# Reading a nanobody interface against a grapevine retrotransposon protein

## The starting design and how it sits

The target is the Retrovirus-related Pol polyprotein from transposon TNT 1-94, from the grapevine *Vitis vinifera*; the sequence used may be a single domain of it. Retrotransposons are genetic elements that copy themselves through an RNA intermediate.

Target sequence: MQLAIPKLDEHYDHWCMLMENFLRSKEYWNLIEQGIPTAEAGVELTERQKKVIEDAKLEDLKVKNYLFQAIDRLLLETILNKDTTKNIWDSLKQKYQRTALVQHAQR

The binder is a nanobody, a single antibody domain that reaches its target mainly through three loops, CDR1, CDR2 and CDR3. Its residues are numbered sequentially along the chain, not by an antibody scheme.

Starting binder sequence: QVQLQESGGGLVQAGGSLRLSCAASGSSFRVLDNGWYRQAPGKQRELLASIDDDDTINYADSVKDRFTISRDNAKNTVYLQINSLKPEDTAVYYCNSLRELLPYGYRLYWGQGTQVTVSS

Co-folded model of the target and the binder:
């Protein structure tokens, strides 16, 4: 069964609500909200921790592909860190929060 | 939210033993794994032992004959028995735990550490 991926248009806040519901319905929202667990540099993970993190990275790729489909190429090119789905989401939020603040100050 | 607290460290003479405890508090969905680590001054944090939710236990080669990991799920506590201690075992000992709070909601928690000092 194929669900339509919400496309980001000029209505960012509405898109956020649609995309969150889409991701929650697939039980992926925690990849955006919490992100993938990481270890401190130079600290060895247990074999179980390595496996869980590797599996989480694979699931994050699926969600990242959803975001690549939801966001046009020109906007994606403005996002510097695309390592995880959370990085992309947070970057979009910062861009639209900056735009909203500029519009408020000009009023 | 989960908090881990190590205890059982202290000053001990070479050849002695200690039992370290890692008590967890707060709510969590599932415990996937627990690990014990140590960090001596100026060195990287070293993995010593682990026990996972399938009861698979692993030890670092440097300690496998002297250290034993175990757990008591009823007390939400993991232990590290450390025997035949040497001055080079002096370090801060840390526990961690990988937990699943929600689907794909994994969190890795660390304790604050407990000092073990082995005198010659």
């Amino acid at each position: 069964m194929q669900l339509a991926i919400p496309k980001l248009d000029e209505h960012y806040d509405h898109w956020c609500m649609l995309m969150e519901n889409f991701l929650r319905s697939k039980e992926y929202w925690n990849l955006i909200e919490q992100g993938i667990p990481t270890a401190e540099a130079g600290v060895e993970l247990t074999e179980r921790q390595k496996k869980v993190i590797e599996d989480a990275k694979l699931e994050d790729l699926k969600v990242k592909n959803y975001l690549f489909q939801a966001i046009d190429r020109l906007l994606l090119e403005t996002i510097l860190n695309k390592d995880t789905t959370k990085n992309i989401w947070d970057s979009l939020k910062q861009k639209y929060q900056r735009t909203a603040l500029v519009q408020h100050a000009q009023r | 939210q989960v908090q881990l607290q190590e205890s059982g460290g202290g000053l001990v003479q070479a050849g002695g033993s200690l039992r370290l405890s890692c008590a967890a508090s707060g709510s969590s969905f599932r415990v996937l794994d627990n690990g014990w680590y140590r960090q001596a001054p100026g060195k990287q944090r070293e993995l010593l032992a682990s026990i996972d939710d399938d009861d698979t236990i692993n030890y670092a080669d440097s300690v496998k004959d002297r250290f034993t990991i175990s757990r008591d799920n009823a007390k939400n506590t993991v232990y590290l028995q450390i025997n035949s201690l040497k001055p080079e075992d002096t370090a801060v000992y840390y526990c961690n735990s990988l937990r699943e709070l929600l689907p794909y909601g994994y969190r890795l928690y660390w304790g604050q550490g407990t000092q073990v000092t082995v005198s010659s």

Every structure here, and every verdict on whether a change helped or hurt, was computed, not measured.

The starting design sat against two target helices and the loop joining them. From CDR1, Asp33 hydrogen-bonded to target Thr46 and Gln49. From CDR2, Ser50 packed on Thr46, Asp52 packed on Arg48, and Asp53 formed a salt bridge with Arg48. CDR3 supplied Asn96, hydrogen-bonded to Gln49; Leu98, packed on Gln49 and Val52; and Tyr104 and Tyr106, packed on Glu27 and Val52. Framework residues Tyr37, Leu47 and Trp110 covered the loop around Val43 and Glu44. One feature looked awkward: binder Arg30 lay close to target Arg48, like charge beside like charge.

Each variant below is compared with the parent sequence, meaning the best design so far.

## Leu32Tyr + Ser50Tyr + Asn96Leu + Gly105Asn

In the parent sequence, Leu32 only grazed target Arg48 and Val52, and Gly105 was similarly peripheral to Asn30 and Gln34. Ser50 packed on Thr46, and Asn96 held its hydrogen bond to Gln49. The variant put large aromatic rings at 32 and 50 and a greasy side chain at 96.

Per the model, Leu32Tyr + Ser50Tyr + Asn96Leu + Gly105Asn probably impairs recognition of the target severely. No trustworthy placement emerged, so new contacts cannot be read. One plausible contributor is Asn96Leu, since leucine's side chain cannot hydrogen-bond to Gln49. The parent sequence stayed as it was.

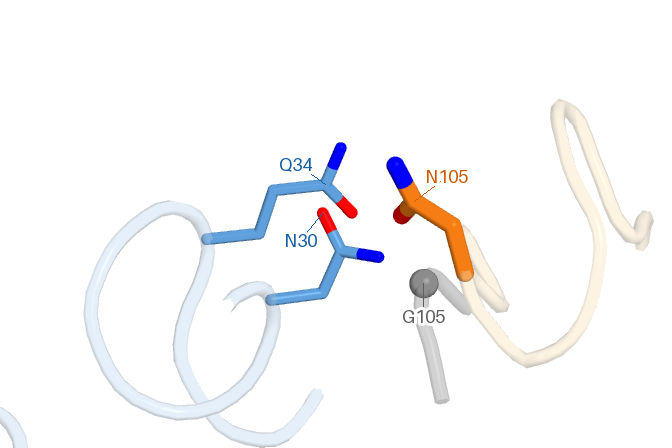
Gly105Asn beside target Asn30 and Gln34, with the variant laid onto the earlier pose; the old side chain is gray, the new one orange and the target's residues blue. Throughout, dashed lines are the polar contacts of just the one model drawn; the text goes by what most predictions agree on, which may be fewer bonds.

## Leu32Gln + Asp52Trp + Tyr106Leu

Leu32 again started from light contact with Arg48 and Val52. Asp52 packed on Arg48, and Tyr106 packed on Val52. The changes made position 32 polar, replaced an acid with a bulky ring, and removed a ring from CDR3.

The sequence containing Leu32Gln + Asp52Trp + Tyr106Leu was predicted to bind the target far more loosely. The model settled on no reliable arrangement. Asp52Trp may have contributed by removing a negative charge beside the positive Arg48, but the three changes were not separated. The parent sequence was kept.

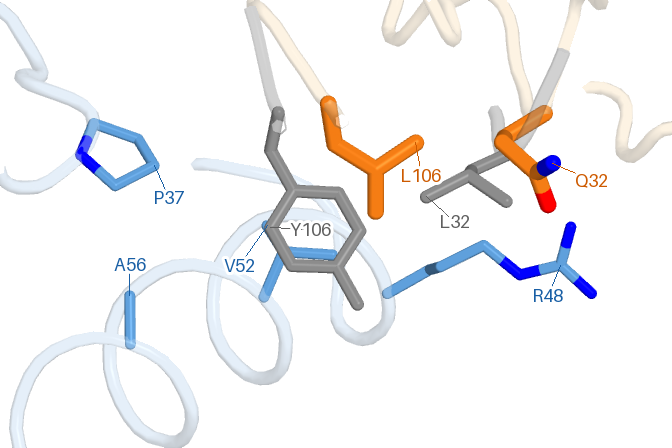
Tyr106Leu and Leu32Gln near target Pro37, Arg48, Val52 and Ala56.

## Leu32Phe + Asp33Ser + Ser50Arg + Tyr106Ser

Here Asp33, with its hydrogen bonds to Thr46 and Gln49 and its packing on Thr46, Arg48 and Gln49, became the shorter, neutral serine. Ser50, packed on Thr46, became arginine. Tyr106 lost its ring, and Leu32 gained one.

As a substitution set standing against the parent sequence, Leu32Phe + Asp33Ser + Ser50Arg + Tyr106Ser was predicted to underperform it by a wide margin. Its pose was too uncertain to interpret. A new positive charge at 50, in the neighborhood of Arg48, may have been unwelcome. Nothing was carried forward.

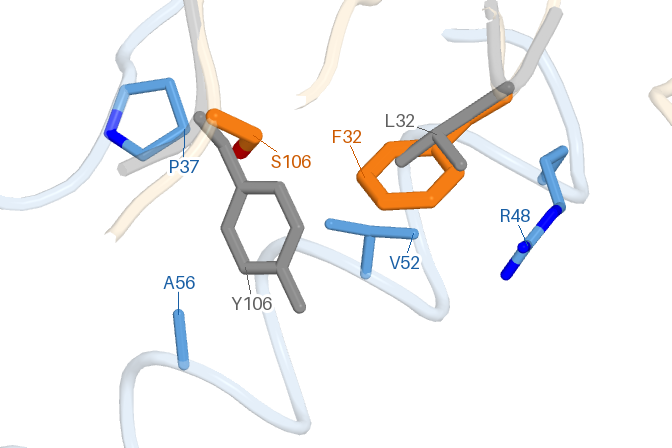
Tyr106Ser and Leu32Phe near target Pro37, Arg48, Val52 and Ala56, with the variant laid onto the earlier pose.

## Asp33Thr + Ser50Gly + Leu98Val + Leu108Ile

Asp33 and Ser50 had the contacts already described. Leu98 packed on Gln49 and Val52, and Leu108 packed on Gln49. Two of these changes were gentle, trading one aliphatic side chain for another; Ser50Gly removed a side chain altogether.

In the event of Asp33Thr + Ser50Gly + Leu98Val + Leu108Ile, affinity for the target will probably decrease sharply. With no dependable pose, the contacts offer no explanation. Glycine's missing side chain may have cost the packing on Thr46, though any of the four could be responsible. The parent sequence remained unchanged.

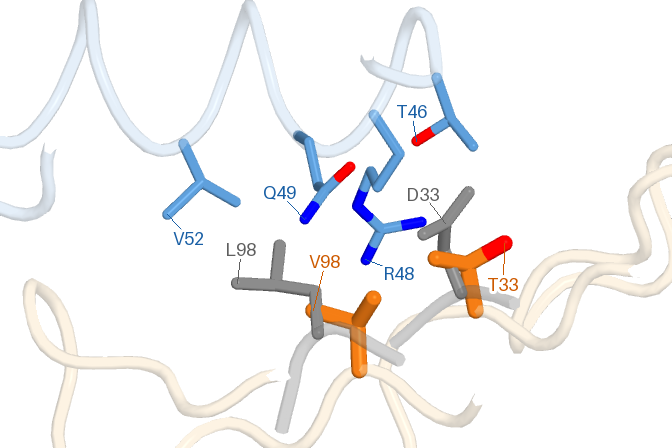
Asp33Thr and Leu98Val near target Thr46, Arg48, Gln49 and Val52.

## Asp33Ser + Asn96Ser + Tyr104Asp + Tyr106Leu

This variant touched both hydrogen-bonding positions facing Gln49, Asp33 and Asn96, and both CDR3 tyrosines. Tyr104 packed on target Glu27, and Tyr106 on Val52.

If Asp33Ser + Asn96Ser + Tyr104Asp + Tyr106Leu is made, binding to the target is likely to be much poorer. Again the predicted placement was unreliable. Tyr104Asp is a reasonable suspect, because it sets a negative charge near the negative Glu27. The design being built upon did not change.

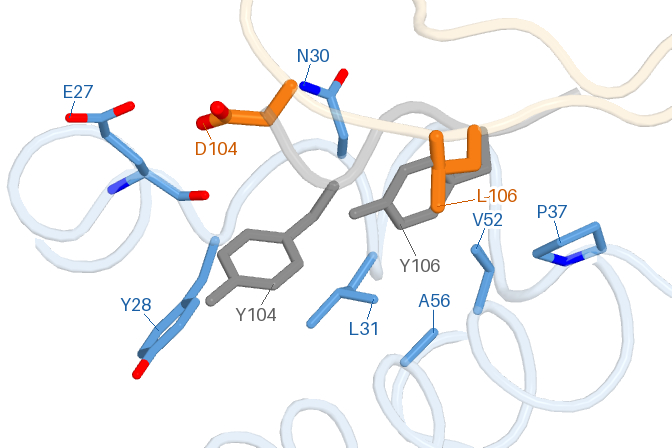
Tyr104Asp and Tyr106Leu near target Glu27, Tyr28, Asn30, Leu31, Pro37, Val52 and Ala56, with the variant laid onto the earlier pose.

## Gly35Gln + Ser50Thr + Tyr104Phe

Gly35 lay just within reach of Thr46, Ser50 packed on that same residue, and Tyr104 packed on Glu27. Two changes were conservative: Ser50Thr added a methyl group, and Tyr104Phe removed only a hydroxyl. Gly35Gln was the larger step.

The Gly35Gln + Ser50Thr + Tyr104Phe variant is thought to leave this binder far less able to bind the target. No firm pose was available. Added bulk at 35, close to Thr46, may have been hard to accommodate. The parent sequence stood.

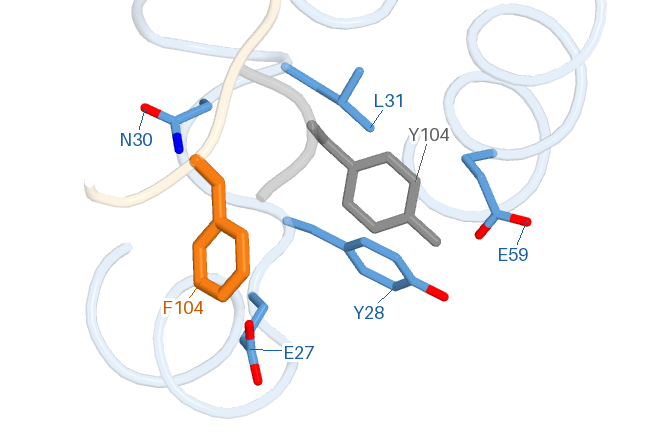
Tyr104Phe near target Glu27, Tyr28, Asn30, Leu31 and Glu59, with the variant laid onto the earlier pose.

## Phe29Ser + Leu32Ile + Asp53Glu + Gly105Leu

Phe29 had no steady contact with the target. Leu32 and Gly105 were peripheral, while Asp53 held the salt bridge to Arg48. Asp53Glu kept the charge on a longer side chain.

Per the model, Phe29Ser + Leu32Ile + Asp53Glu + Gly105Leu probably leaves recognition of the target about intact. Ile32 now packed on Arg48, Glu53 kept the salt bridge, and Leu105 packed on Asn30 and Gln34. Asp52 and Asp54 also formed salt bridges with Arg48, while Leu108 lost its packing on Gln49. Keeping the acid at 53 probably helped preserve binding. With no gain predicted, none of the changes was adopted.

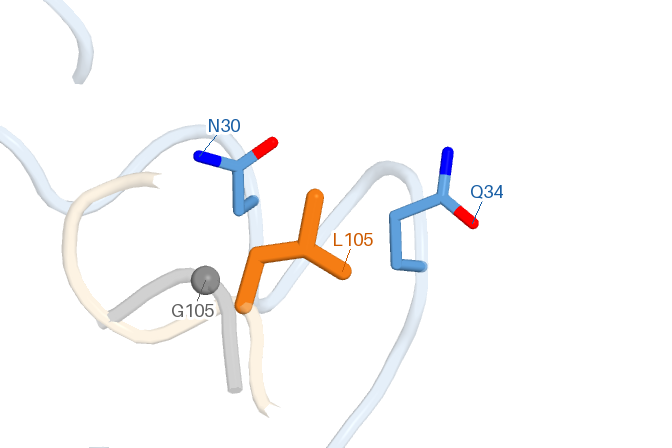
Gly105Leu against target Asn30 and Gln34.

## Arg30Glu + Asp52Glu + Gly105Tyr

Arg30 was the residue lying uncomfortably near target Arg48; Arg30Glu reversed its charge. Asp52 packed on Arg48, and Gly105 skirted Asn30 and Gln34.

The sequence containing Arg30Glu + Asp52Glu + Gly105Tyr was predicted to bind the target with roughly unchanged tightness. Glu30 made no steady contact. Glu52 packed on Arg48 and added a salt bridge, Tyr105 packed on Asn30 and Gln34, and Leu32 now packed on Arg48. Why these additions brought no predicted benefit is not evident from the contacts. The parent sequence was retained.

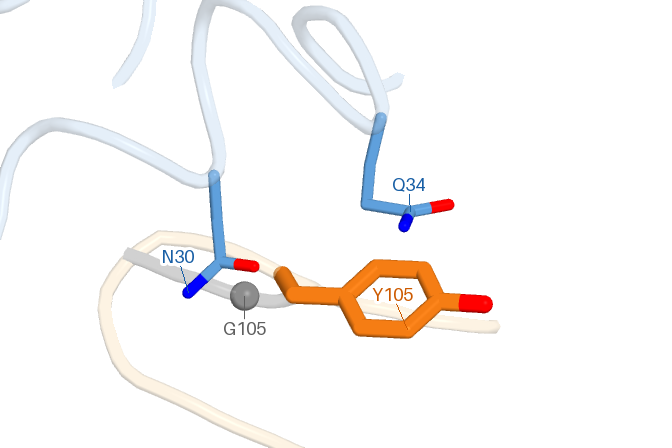
Gly105Tyr against target Asn30 and Gln34.

## Leu32Ile + Ile57Thr + Leu102Ala + Tyr104His

Leu32 still made only light contact with Arg48 and Val52, and Ile57 had no steady contact. Leu102 packed on Asn30, and Tyr104 on Glu27. Two changes reduced greasy bulk, and Tyr104His exchanged one ring for a smaller, more polar one.

As a substitution set standing against the parent sequence, Leu32Ile + Ile57Thr + Leu102Ala + Tyr104His was predicted to outperform it. Ile32 packed on Arg48, and His104 packed on Tyr28 and Glu59. Ala102 merely skimmed Asn30, Asp52 gained a salt bridge with Arg48, and Leu108 lost Gln49. The polar ring of histidine may suit the mixed surface around Tyr28 and Glu59, but the credit belongs to the set. All four changes entered the new parent sequence.

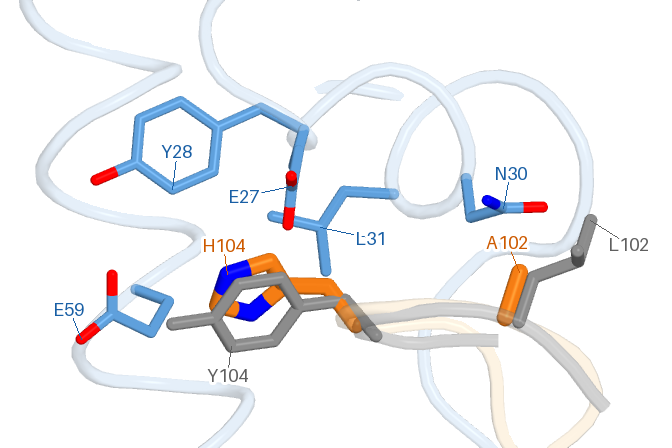
Tyr104His and Leu102Ala near target Glu27, Tyr28, Asn30, Leu31 and Glu59.

## Asn96Leu + Leu98Ile + Gly105Ala

Asn96 hydrogen-bonded to Gln49, Leu98 packed on Gln49 and Val52, and Gly105 touched Asn30 lightly. The variant removed the polar group at 96 and reshaped the aliphatic side chain at 98.

In the event of Asn96Leu + Leu98Ile + Gly105Ala, affinity for the target will probably decrease greatly. Leu96 only brushed Gln49, and Ile98 kept Gln49 but lost Val52. Ala105 packed on Asn30, and Tyr37 gained a hydrogen bond to Gln49. Elsewhere, Ser50 lost Thr46 and Pro103 lost its backbone hydrogen bond to Asn30. Losing the polar group at 96 probably mattered, although the changes came together. The parent sequence was unaltered.

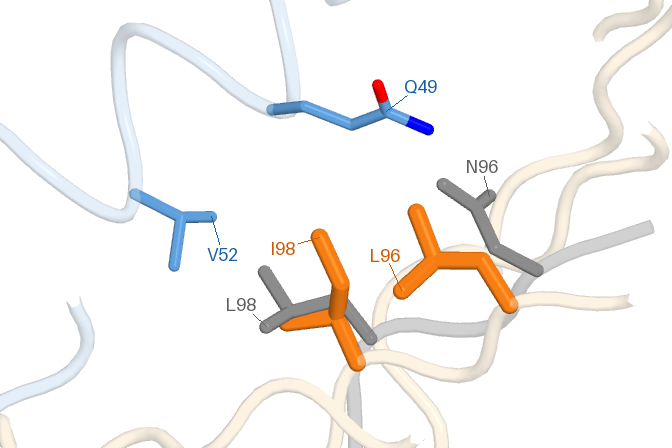
Leu98Ile and Asn96Leu near target Gln49 and Val52.

## Asp33Ala + Asn34Thr + Arg107Lys

Asp33 hydrogen-bonded to Thr46 and Gln49 and packed on Arg48 and Gln49. Asn34 made no steady contact, and Arg107 lay at the margin near Gln34. Asp33Ala removed a charged side chain that was well engaged, while Arg107Lys preserved positive charge.

If Asp33Ala + Asn34Thr + Arg107Lys is made, binding to the target is likely to be better. Ala33 packed on Arg48, and its backbone hydrogen-bonded to Gln49. Thr34 came into light contact with Thr46 and Gln49, and Lys107 stayed peripheral. Leu47 lost Glu44, and Asp52 lost its salt bridge with Arg48. The contact changes do not account for the predicted gain, a reminder that a visible hydrogen bond is not always worth its apparent value. The three changes joined the parent sequence.

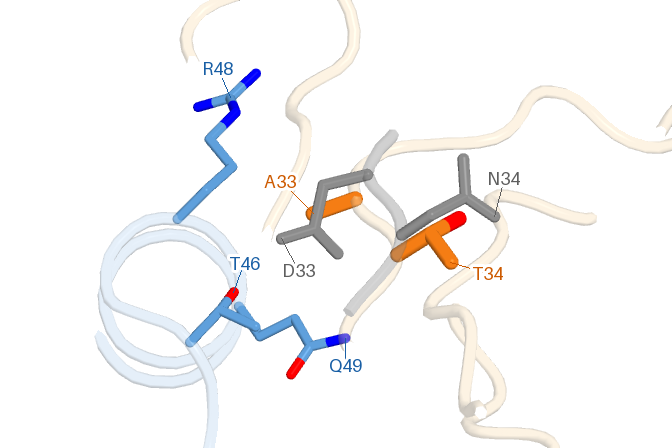
Asp33Ala and Asn34Thr near target Thr46, Arg48 and Gln49.

## Asn58Lys + Glu100Gln + Gly105Leu

Neither Asn58 nor Glu100 steadily touched the target, and Gly105 remained marginal to Asn30 and Gln34. Asn58Lys introduced a positive charge, Glu100Gln removed a negative one, and Gly105Leu added greasy bulk.

The Asn58Lys + Glu100Gln + Gly105Leu variant is thought to leave this binder about as able to bind the target. Lys58 packed on Glu47 and formed a salt bridge with it, Leu105 packed on Asn30 and Gln34, and Gln100 stayed out of contact. The new salt bridge may lie too near the edge to add much. The parent sequence was not replaced.

## Gly35Thr + Asp53Trp + Pro103Asn

Gly35 lightly touched Thr46 and Gln49. Asp53 held its salt bridge with Arg48, and Pro103 packed on Glu27 while its backbone hydrogen-bonded to Asn30.

Per the model, Gly35Thr + Asp53Trp + Pro103Asn probably impairs recognition of the target. Trp53 hardly met Arg48, although Asp52 formed a salt bridge there. Asn103 packed on Asn30 and hydrogen-bonded to Glu33 and Gln34. Tyr37 gained Gln49 and Leu47 gained Glu44, but Ala33 lost its contacts with Arg48 and Gln49. Tryptophan's lack of negative charge at 53 is a likely part of the cost. The parent sequence held.

## Ile32Leu + Ser50Asp + Asn96Gln + Ala102Val

Ile32 packed on Arg48, Ser50 on Thr46, and Asn96 hydrogen-bonded to Gln49; Ala102 barely reached Asn30. Ile32Leu restored the starting residue, and Asn96Gln kept the same polar group on a longer side chain.

The sequence containing Ile32Leu + Ser50Asp + Asn96Gln + Ala102Val was predicted to bind the target more loosely. Leu32 packed on Val52 in place of Arg48. Asp50 still packed on Thr46, Gln96 kept the hydrogen bond, Val102 packed on Asn30, and Ala33 added packing on Gln49. With so much retained, the contacts do not explain the loss. No change was kept.

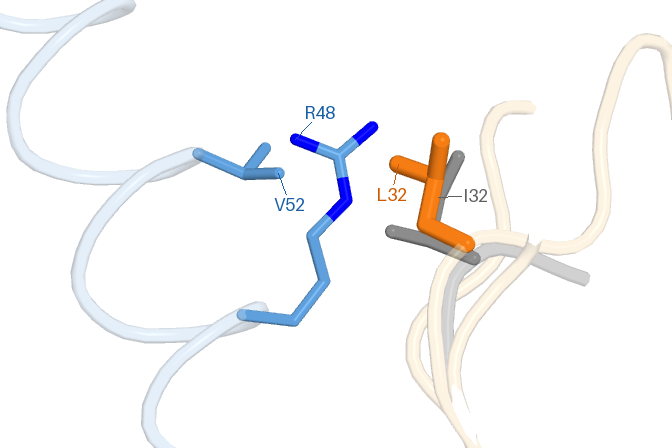
Ile32Leu near target Arg48 and Val52.

## Ala33Ile + Ser50Gly + Leu101Phe

Ala33 packed on Arg48, with its backbone hydrogen-bonded to Gln49. Ser50 packed on Thr46, and Leu101 touched Gln34 at the periphery. The variant enlarged positions 33 and 101 and stripped the side chain from 50.

As a substitution set standing against the parent sequence, Ala33Ile + Ser50Gly + Leu101Phe was predicted to underperform it badly. Ile33 packed on Thr46, Arg48 and Gln49, and Phe101 on Asn30 and Gln34, but Gly50 scarcely met Thr46. Tyr37 gained a hydrogen bond to Gln49, Asp52 regained its salt bridge with Arg48, and Arg30 moved away from Arg48. The extra bulk may have come at a cost that the contacts do not show. The parent sequence survived intact.

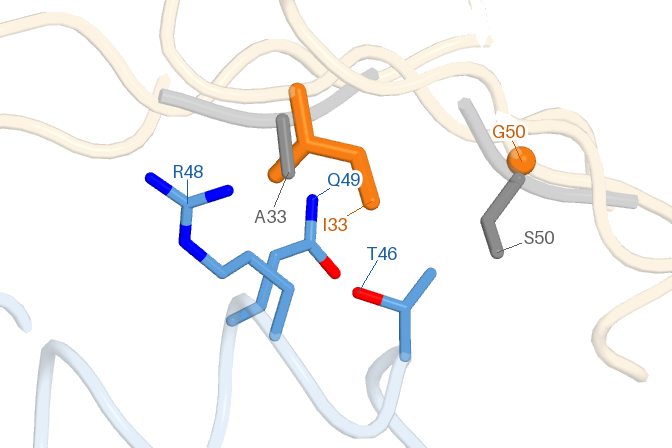
Ala33Ile and Ser50Gly near target Thr46, Arg48 and Gln49.

## Ser50Ala + Asn96Arg + Lys107Leu

Ser50 packed on Thr46, Asn96 hydrogen-bonded to Gln49, and Lys107 lay near Gln34. The largest step was Asn96Arg, which brought in a long, positively charged side chain.

In the event of Ser50Ala + Asn96Arg + Lys107Leu, affinity for the target will probably decrease markedly. Arg96 formed a salt bridge with Glu40 and a hydrogen bond to the backbone of Glu44, while its own backbone bonded to Gln49. Trp110 also engaged Glu40, and Leu47 packed on Glu44. Ala50 kept Thr46, and Leu107 lightly touched Gln34 and Pro37. The longer side chain at 96 may have disturbed a close fit, despite its new partners. The variant was set aside.

## Asp52Glu + Asp53Gln + Tyr106Pro

Asp52 packed on Arg48, Asp53 formed the salt bridge with it, and Tyr106 now packed on Pro37, Val52 and Ala56. Asp53Gln removed the charge, and Tyr106Pro removed the ring.

If Asp52Glu + Asp53Gln + Tyr106Pro is made, binding to the target is likely to be far poorer. Glu52 still packed on Arg48, but Gln53 made no steady contact. Pro106 kept only Val52 from the old packing, though its backbone hydrogen-bonded to Gln34. Ile32 lost Arg48 and Pro103 lost Glu27, while Leu108 gained Ala39 and Gln49, and Leu47 gained Glu44. Losing the charge at 53 and the ring at 106 together offers a plausible reason. The parent sequence carried on.

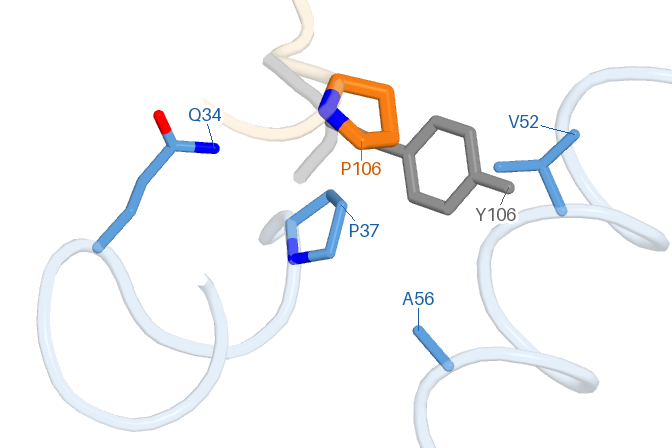
Tyr106Pro near target Gln34, Pro37, Val52 and Ala56.

## Ile32Lys + Gly105Glu + Tyr106Phe

Ile32 packed on Arg48, Gly105 bordered Asn30 and Gln34, and Tyr106 packed on Pro37, Val52 and Ala56. Tyr106Phe kept the ring and lost only the hydroxyl.

The Ile32Lys + Gly105Glu + Tyr106Phe variant is thought to leave this binder less able to bind the target. Lys32 lay close to Arg48, while Arg30 no longer did. Glu105 packed on Asn30 and Gln34, and Phe106 kept Pro37 and Val52 but not Ala56. Repulsion between Lys32 and Arg48 is the simplest partial reason. The parent sequence was left alone.

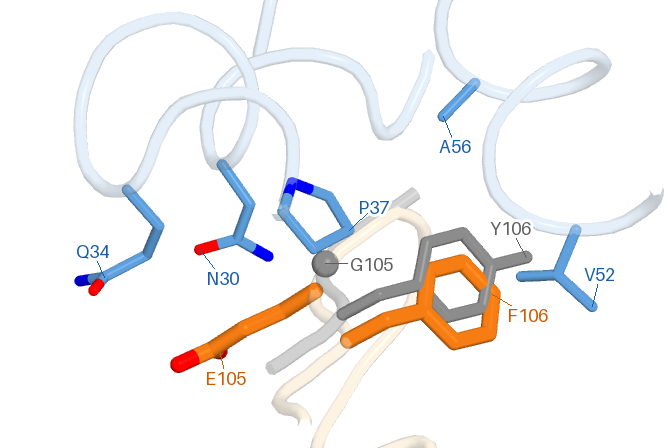
Tyr106Phe and Gly105Glu near target Asn30, Gln34, Pro37, Val52 and Ala56.

## Gly35Glu + Asp53Ser + Leu101Ala + Tyr106Phe

Gly35 lightly touched Thr46 and Gln49, Asp53 held Arg48, Leu101 reached the edge of Gln34, and Tyr106 packed on Pro37, Val52 and Ala56. Negative charge left position 53 and appeared at 35.

Per the model, Gly35Glu + Asp53Ser + Leu101Ala + Tyr106Phe probably impairs recognition of the target severely. The computed pose was too unsure to reveal replacement contacts. Serine at 53 cannot form the salt bridge with Arg48, which may be part of the reason. The parent sequence was again retained.

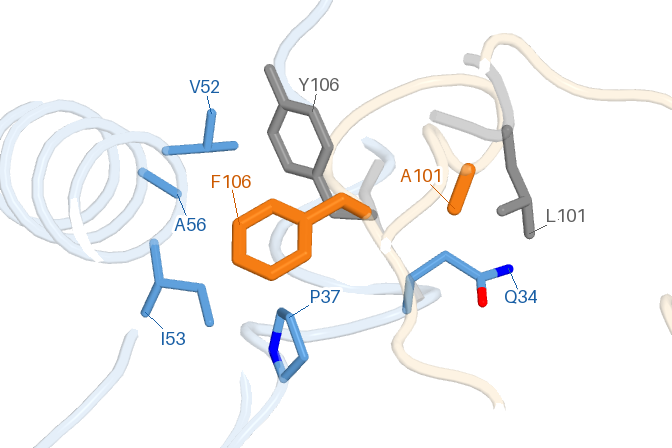
Tyr106Phe and Leu101Ala near target Gln34, Pro37, Val52, Ile53 and Ala56, with the variant laid onto the earlier pose.

## The best design overall

The best design was the parent sequence established by Asp33Ala + Asn34Thr + Arg107Lys, which also carried Leu32Ile + Ile57Thr + Leu102Ala + Tyr104His. It was predicted to bind far better than the starting design.

Final binder sequence: QVQLQESGGGLVQAGGSLRLSCAASGSSFRVIATGWYRQAPGKQRELLASIDDDDTTNYADSVKDRFTISRDNAKNTVYLQINSLKPEDTAVYYCNSLRELAPHGYKLYWGQGTQVTVSS

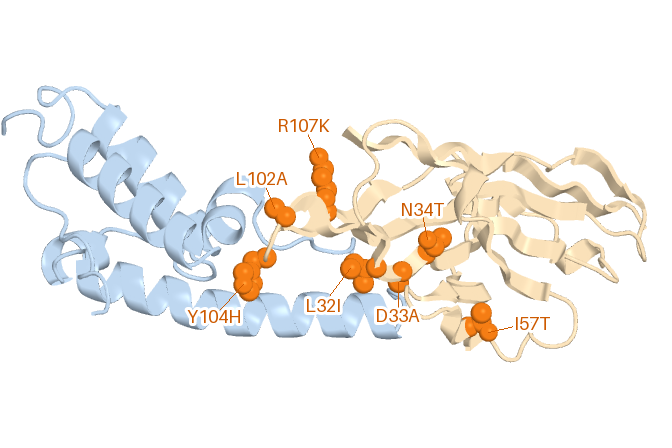
The whole final complex, with the target pale blue, the binder pale orange and the side chains that differ from the start shown as orange spheres.

## What this target wants from a binder

The predictions favor a negative charge facing target Arg48. Asp53 supplied it in the best design, and glutamate there was tolerated, whereas every variant with tryptophan, glutamine or serine at 53 fared worse. Beside it, position 32 appeared to suit isoleucine. Variants with aromatic, glutamine or lysine side chains there lost ground, as did the one that restored leucine.

Around Thr46 and Gln49, the predictions favor small and exact over large. Alanine at 33 was part of a gain, while isoleucine there was part of a large loss. Ser50 and Asn96 were best left alone: every variant replacing either one fared worse, even when the contact with Thr46 or Gln49 survived.

Along the helices, Leu98 and Tyr106 carried the packing on Val52, and no variant that altered them improved. His104, facing Tyr28 and Glu59, arrived with a gain, whereas aspartate and phenylalanine at 104 appeared in much weaker variants. Position 105 accepted leucine or tyrosine in some settings, but no variant that filled it was predicted to improve.

What to avoid, then, is adding positive charge near Arg48, removing the acid at 53, or enlarging side chains around Thr46 without good reason. Contacts alone were an unreliable guide, since several variants gained them and were still predicted to bind worse. Because the changes were always tested in groups, these lessons describe patterns, not the proven effect of any single residue.